A surface that mixes positive charges, negative charges and exposed hydrophobic side chains poses an awkward problem: a binder must cover the greasy parts without burying an unpaired charge or bringing like charges together. The site here, formed by helices and loops of a colicin immunity domain-containing protein from Actinomycetes, was such a surface, and the binder was a nanobody.

Target sequence: MAQQLKLVDALLNGSLSGPDFARAWLAERRESLNMGERLREPFDRALNQVFYAIEDYVIDPELREPGDMTDDDLVNCVAAARELIDGLRQ

Starting nanobody: QVQLVESGGGLVQAGGSLRLSCAASGFISRKGFIYWYRQAPGKEREWVAAISARQKNAEYADSVKGRFTISRDNAKNTVYLQMNSLKPEDTAVYYCYVESRREYWGQGTQVTVSA

Here is the predicted structure of the unmutated complex.
Amino acid sequence: MAQQLKLVDALLNGSLSGPDFARAWLAERRESLNMGERLREPFDRALNQVFYAIEDYVIDPELREPGDMTDDDLVNCVAAARELIDGLRQ
Amino acid sequence: QVQLVESGGGLVQAGGSLRLSCAASGFISRKGFIYWYRQAPGKEREWVAAISARQKNAEYADSVKGRFTISRDNAKNTVYLQMNSLKPEDTAVYYCYVESRREYWGQGTQVTVSA
């Protein structure tokens, strides 16, 4: 949880690019699966929304096609997920 | 429900190549990522590679980058792991993995790399 929030904040404040954010988020998610730390977190809805946005996001800009998510689209999705987390009053 | 069956494992000398297949039965379209994991005796299971459902994102563990290539054939509902320049430390049971509403693991295929 704490690491995922750090990644969100870094993306939203501009210190982490869309591609670097996506790679780091996926790495964190894979580590959770490796350690058997699933996924029944109290914030699982908001965290899953970030993962679903990354699923639609083409990390390498040269492979993108018209209609694929832009970096700005990714930032907007992650910002919306951050608001869901904040609404859980933590 | 989803069933995953790995194949293509075997014994190979160091420096050799193998191609693993993971055939899926059941619905796995629109899954975000399909994964290969491996587990050597006495060790924890470790992630090896992942590919997105649209095949535009492929990610690899540092230990296999440049040697392994993950690919997907959507028409055959099959994911492949091409393993080149194999090393003895690649010896493990290799599993494919999909998360839908539940975790789905294959039964595994043994890869043994002799010195």
């Amino acid at each position: 949880m704490a690491q995922q929030l750090k990644l969100v904040d870094a993306l939203l404040n501009g210190s982490l690019s869309g591609p670097d954010f996506a790679r780091a988020w996926l790495a964190e998610r894979r580590e959770s699966l490796n350690m058997g730390e699933r996924l029944r977190e109290p914030f699982d809805r908001a965290l899953n929304q970030v993962f679903y946005a990354i699923e639609d996001y083409v990390i390498d800009p040269e492979l993108r096609e018209p209609g694929d998510m832009t970096d700005d689209d990714l930032v907007n999705c992650v910002a919306a997920a951050r608001e869901l987390i904040d609404g859980l009053r933590q | 429900q989803v069933q995953l069956v790995e194949s293509g494992g075997g014994l190979v000398q160091a420096g050799g190549s193998l191609r693993l297949s993971c055939a899926a039965s059941g619905f796995i379209s629109r899954k975000g990522f399909i994964y290969w994991y491996r587990q050597a005796p006495g060790k924890e299971r470790e992630w090896v590679a992942a590919i997105s459902a649209r095949q535009k994102n492929a990610e690899y563990a540092d230990s296999v980058k440049g040697r392994f290539t993950i690919s997907r054939d959507n028409a055959k509902n099959t994911v492949y792991l091409q393993m080149n320049s194999l090393k003895p430390e690649d010896t493990a049971v290799y599993y494919c993995y999909v998360e839908s509403r539940r975790e789905y693991w294959g039964q595994g295929t043994q890869v043994t790399v002799s010195a």

Residues are numbered sequentially along each chain, not by an antibody scheme. Every structure and every effect on binding described here was computed, and none was measured.

In the starting model, the binder's CDR1 lay against target L26, R30, F51 and E55, with framework W47 also on target R30. CDR2 reached target R23 and the loop from Y57 to D68, while CDR3 met target R29, L33 and R38.

The first trial combined F33H in CDR1 with K56Y in CDR2. Binder F33 had packed against target L26, F51 and E55, while K56 had rested on target V58 and formed a salt bridge with D68. The variant was predicted to bind less strongly than the running best, still the starting design. No reliable complex emerged. Histidine is more polar than phenylalanine and tyrosine lacks lysine's charge, so either swap could have been responsible.

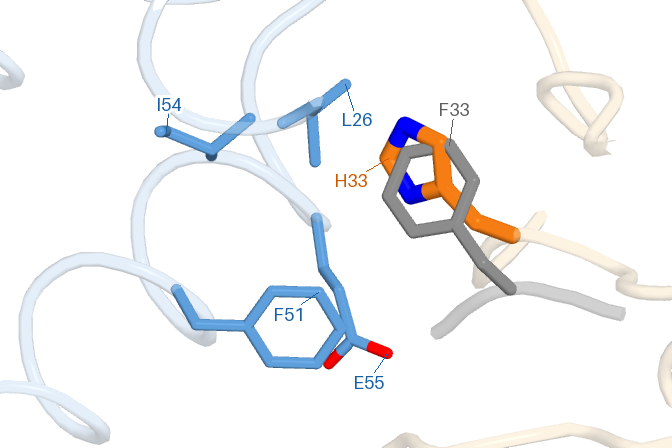
F33H beside target L26, F51, I54 and E55, with the old side chain gray, the new one orange and target residues blue, as in all close-ups. Throughout, dashed lines are the polar contacts of just the one model drawn; the description keeps to bonds found in a majority of the models.

E103K reversed a CDR3 charge that had lain against target R38 in a salt bridge. The swap left an equally good predicted binder and was not kept. The lysine sat near the like charge of R38, and binder G32 lost its backbone hydrogen bond to target E55. The original salt bridge probably contributed little, as is common for exposed ion pairs.

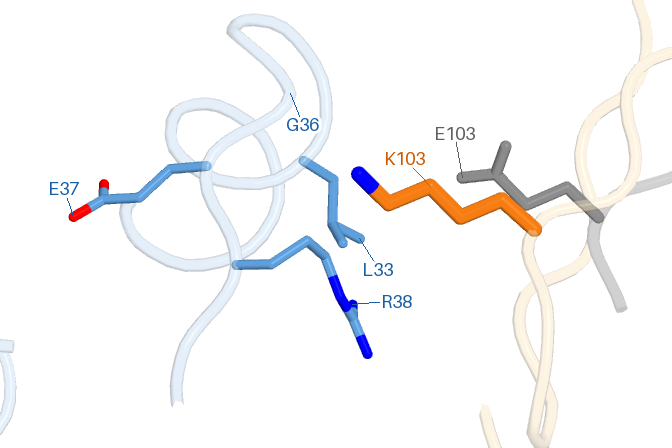
E103K with target L33, E37 and R38.

E99D shortened the CDR3 acid that paired with target R29. What followed was an enhancement in predicted binding, and the variant became the running best. D99 bridged to both target R29 and R38 and packed on F51. Binder N57 gained a hydrogen bond to the target's I54 backbone, though G32 lost its bond to E55. A shorter side chain may have let the loop settle closer while keeping its charge.

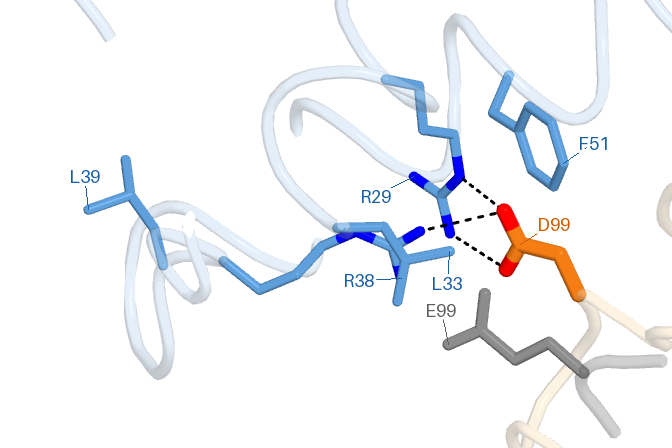
E99D with target R29, L33, R38 and F51.

N57D altered a CDR2 asparagine that packed on target I59 and hydrogen-bonded to the backbone of I54, Y57 and I59. This variant seemed, by prediction, to bind far less strongly than the running best, and it could not be placed with confidence. Asparagine both donates and accepts hydrogen bonds, whereas aspartate only accepts them, so it probably left backbone carbonyls facing a negative charge.

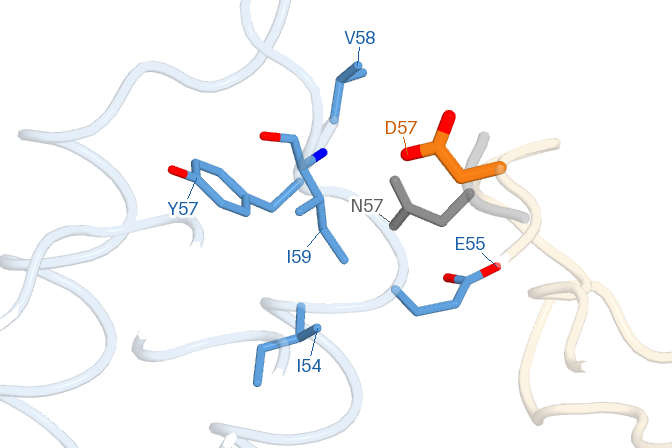
N57D, laid onto the earlier design's pose, with target I54, Y57 and I59.

Y97R replaced a CDR3 tyrosine that leaned on target L33. It left a stronger predicted binder and was carried forward. Arginine kept the L33 contact and added a hydrogen bond to target N34. Binder G32 regained its bond to E55, and D99 gave up target R38 while packing against R29 and L33. Arginine's hydrocarbon stem and polar tip plausibly suited a leucine with polar neighbors.

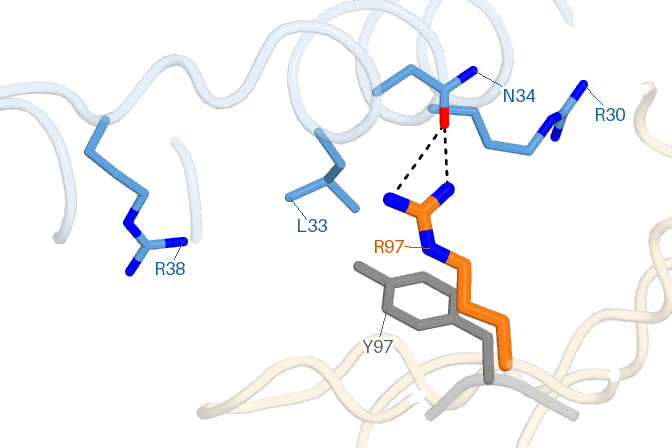
Y97R with target L33 and N34.

R54N and E59Q changed CDR2 together. Binder R54 had only grazed target E55 and D56, while E59 had packed on target R23 and I59 and formed a salt bridge with R23. The computed result was severe impairment. N54 bonded to the target's E55 backbone and Q59 to target R30, but binder R97 lost its bond to N34. Losing the R23 ion pair may have mattered, although neither swap was isolated.

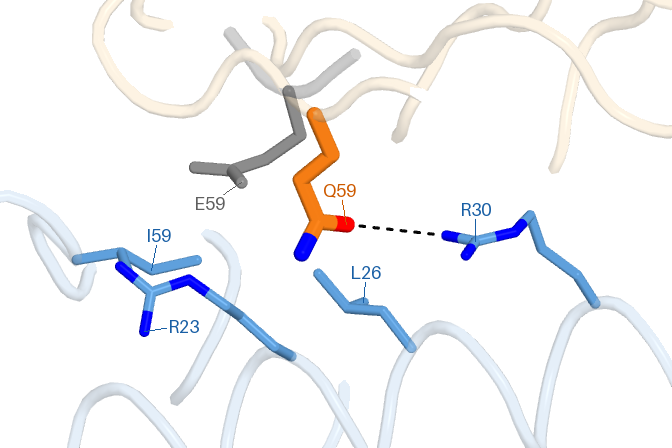
E59Q with target R23, R30 and I59.

N57K put a long, positive side chain where the binder's asparagine had bonded to the target's backbone. The variant was modelled as binding less strongly than the running best. The binder shifted, leaving K57 merely brushing target D60. Binder K31 moved from target Y52 to a salt bridge with D56, and Y37 bonded to the target's R30 backbone, but G32 lost its bond to E55 and E59 its packing on R23. Like aspartate, lysine apparently could not reproduce the amide's fit.

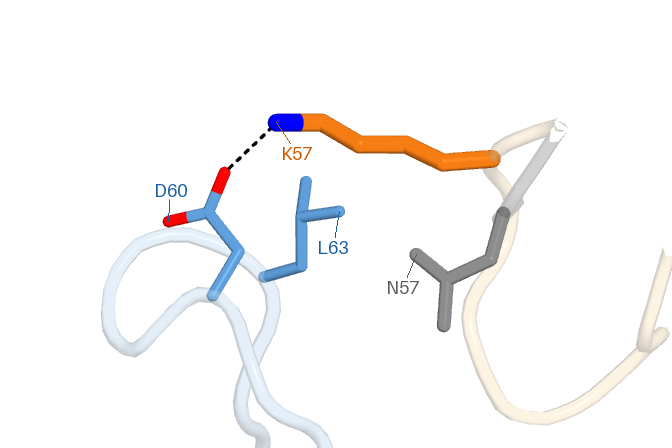
N57K with target D60 and L63, the old binder laid onto the new pose.

R54I and S100I replaced binder residues in only glancing contact, R54 with target E55 and D56, and S100 with target R29 and Y52. The pair left a much weaker predicted binder. I54 skimmed target E55 and V58, and I100 found no lasting partner. Binder K31 again traded Y52 for D56, while R97 lost its bond to N34 and D99 its packing on R29. The isoleucines seemingly disturbed their neighbors without burying much surface.

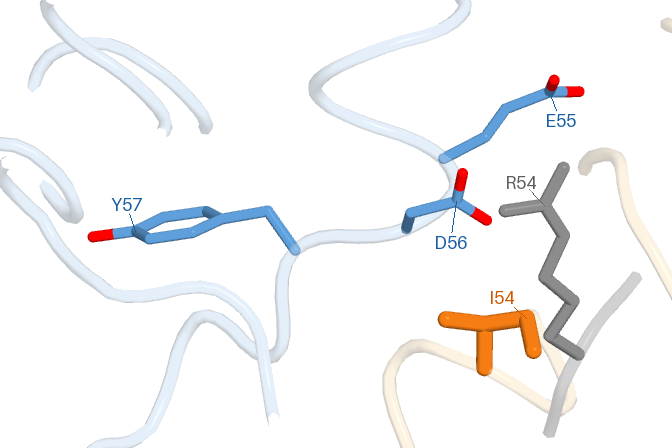
R54I with target E55, D56 and Y57.

Y35R and R97M came next. Binder Y35, in CDR1, had packed against target R30, and R97 had contacted target L33 and N34. Predicted binding was greatly impaired, and no dependable pose remained. One swap set a positive charge opposite an arginine and the other removed a hydrogen-bonding tip, but this trial could not separate them.

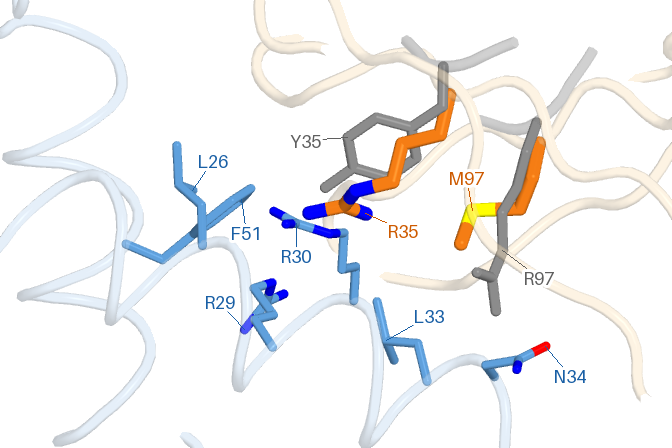
Y35R and R97M with target R30, L33 and N34.

Another trial joined R30N, R54F and D99N. The binder's R30 had lightly touched target E55, and R54 had done the same with E55 and D56. Binder D99 had packed on target R29, L33 and F51 and paired with the charge of R29. The variant was expected to bind far less strongly than the running best, and its placement was uncertain. Neutralizing D99 was a plausible cause, but all three swaps removed a charge.

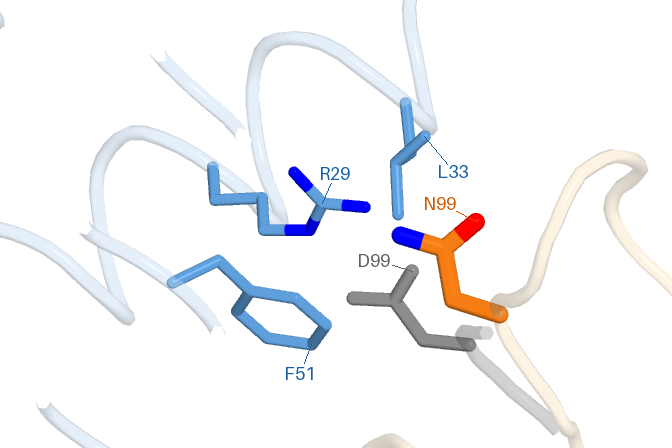
D99N, laid onto the earlier design's pose, with target R29, L33 and F51.

Y35R was then tried alone, again replacing the ring that lay on target R30. It left a far weaker predicted binder with no convincing pose. An aromatic ring can lie favorably against arginine, whereas a second arginine probably brought repulsion. This swap was enough to account for the earlier result with R97M, leaving the methionine's own effect unknown.

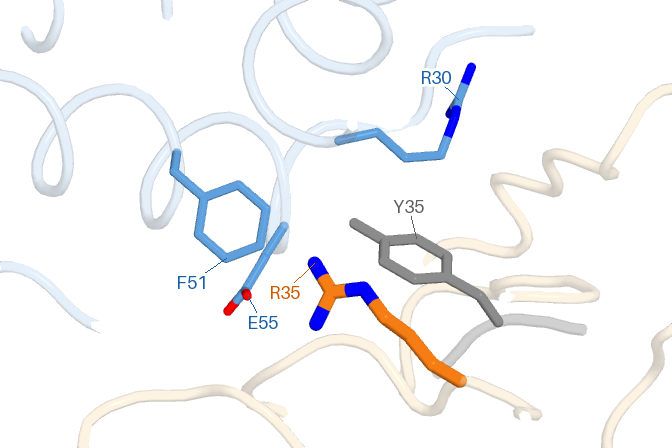
Y35R with target R30, F51 and E55.

D99Y put a large ring in place of the binder's acid among target R29, L33 and F51. A steep fall in predicted binding followed, and the complex could not be modelled reliably. Despite the hydrophobic neighbors, tyrosine was probably too bulky, and it offered R29 no countercharge.

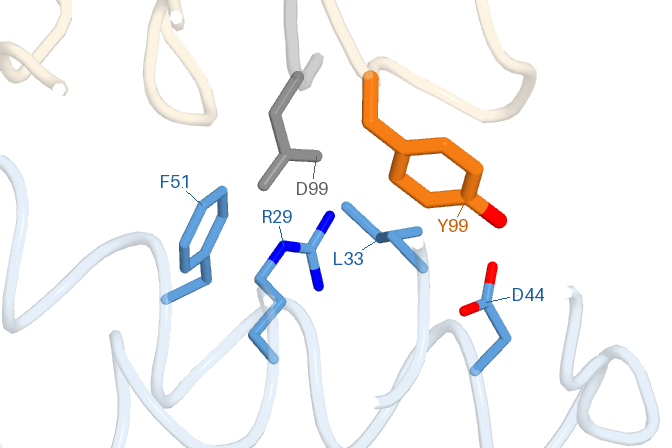
D99Y with target R29, L33 and F51.

S52N in CDR2 was paired with E103Q in CDR3. Binder S52 had scarcely reached target E55, and E103 by now only brushed target L33. The variant was predicted to bind more strongly than the running best and took its place. N52 packed on E55 and bonded to its backbone, while Q103 packed on L33. In the framework, Y37 bonded to the target's R30 backbone and packed on N34, and the R45 backbone bonded to N34, although binder G32 and R97 lost their bonds to E55 and N34. Both amides may have tightened loose contacts, so neither earned sole credit.

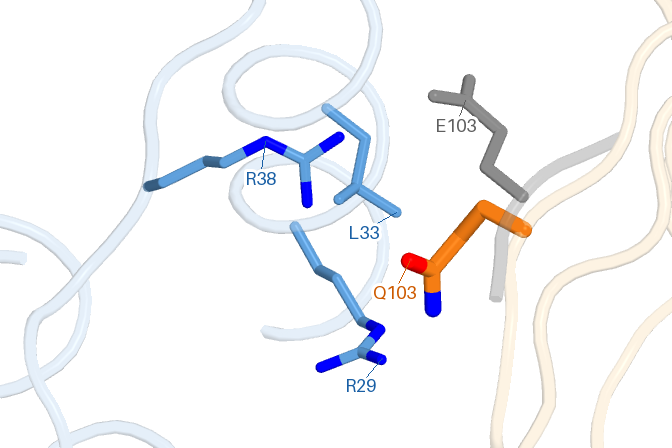
E103Q with target R29, L33 and R38.

D99M offered a flexible, hydrophobic replacement for the aspartate that bridged to target R29 and packed on L33 and F51. It left a much weaker binder in the prediction, without a trustworthy pose. Taken with glutamate and tyrosine, methionine suggested that this position needed both small size and negative charge.

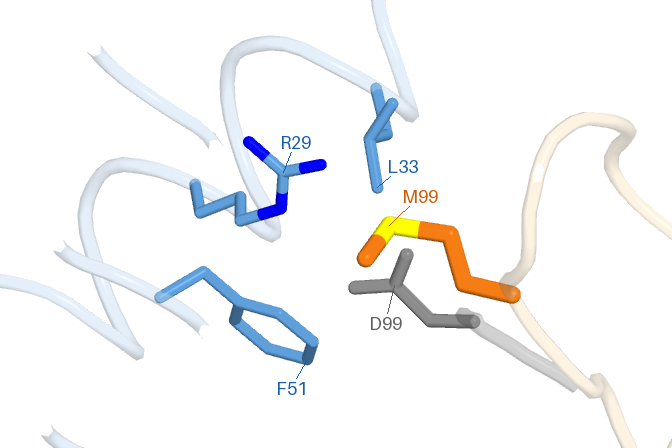
D99M with target R29, L33 and F51.

K56G and N57D altered adjacent CDR2 residues. Binder K56 had packed on target V58, bonded to the L63 backbone and bridged to E65 and D68, while N57 had held the backbone of target I54, Y57 and I59. The modelled effect was heavy impairment. The binder moved, G56 made no stable contact, and D57 paired with target R23. Binder R101 gained packing on target Y52, but K31 lost it, and N52 let go of E55. N57D had already been damaging alone, so the cost of K56G remained unclear.

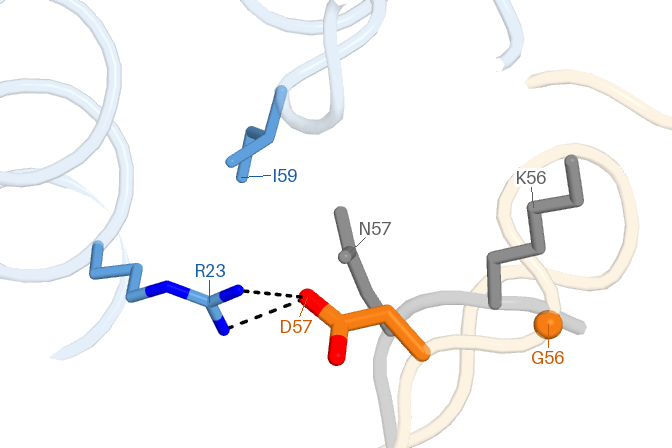
N57D and K56G with target R23 and I59, the old binder laid onto the new pose.

R97Y restored the original tyrosine where arginine now packed on target L33 and bonded to its backbone. The variant was computed to bind less strongly than the running best. Tyrosine kept the packing without the hydrogen bond, and binder Q103 lost its packing on L33. This supported the inference that arginine helped by combining packing with polar contact.

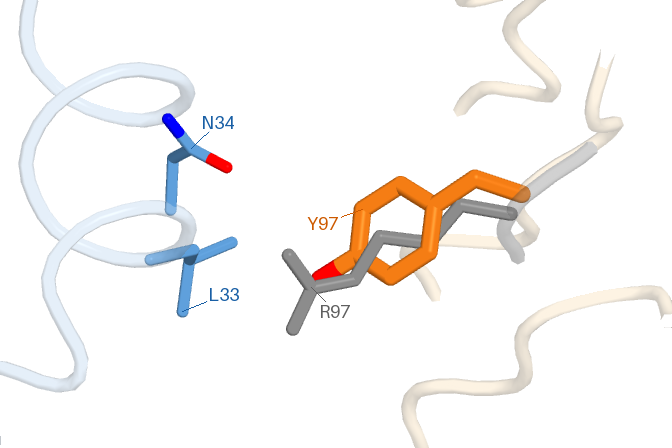
R97Y with target L33 and N34.

K31R exchanged the CDR1 lysine lying on target Y52 for another base. It left an equally good predicted binder and was not adopted. R31 packed on Y52, bonded to its backbone and bridged to target E55 and D56, but framework Y37 and R45 lost contacts with target R30 and N34. Gains on one side may have been offset on the other.

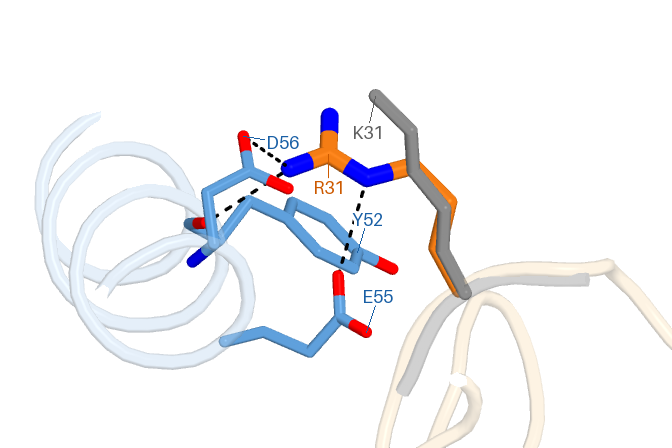
K31R with target Y52, E55 and D56.

K31R was also tried with Q55G in CDR2 and R101D in CDR3. Binder K31 had packed on target Y52, Q55 had lacked a consistent partner, and R101 had bonded to Y52 through its own backbone. Predicted binding was enhanced, and all three swaps were kept. R31 packed on Y52, G55 stayed clear of the target, and D101 added a side-chain hydrogen bond to Y52. Binder Y37 and R97 bonded to target N34, while R45 lost its bonds there and Y37 its bond to the R30 backbone. Since K31R alone had been neutral, the gain probably involved D101, G55 or the combination.

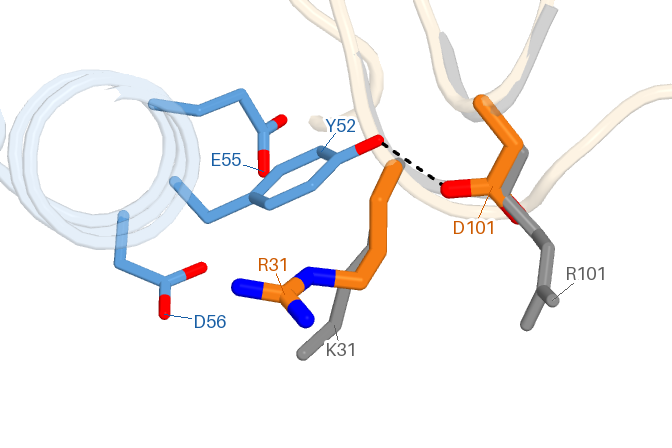
K31R and R101D with target Y52, E55 and D56.

That variant was the best overall, carrying K31R, S52N, Q55G, Y97R, E99D, R101D and E103Q. It had a confidently modelled interface and was predicted to bind far better than the start.

Final nanobody: QVQLVESGGGLVQAGGSLRLSCAASGFISRRGFIYWYRQAPGKEREWVAAINARGKNAEYADSVKGRFTISRDNAKNTVYLQMNSLKPEDTAVYYCRVDSDRQYWGQGTQVTVSA

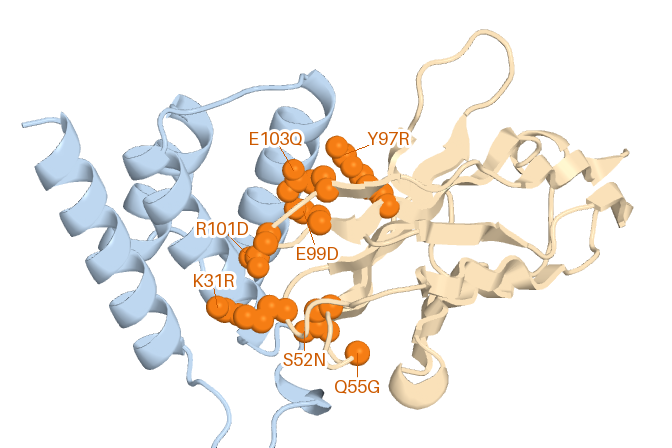
The whole final complex, with the target pale blue, the binder pale orange and side chains that differ from the start as orange spheres.

The predictions most clearly favored a short acid at binder position 99, against target R29, L33 and F51, and asparagine at 57 to bond with the target's backbone. They also favored arginine at 97, beside target L33 and N34, and tyrosine over arginine at 35, facing target R30.

Other preferences rested on grouped swaps or modelled contacts. These included an aromatic binder F33 on target L26 and F51, an acidic E59 opposite target R23, and basic R54 and K56 toward the acidic loop. Binder R54 bridged to target D68 in the final model, and every variant replacing it had fared much worse, though never with that swap alone. Amides at binder 52 and 103 suited target E55 and L33, as did R31 and D101 around target Y52.

The predictions argued against charge at binder 57, bulky or uncharged side chains at 99, and a positive charge at 35. New salt bridges alone were no assurance of a predicted gain, particularly when they displaced contacts elsewhere.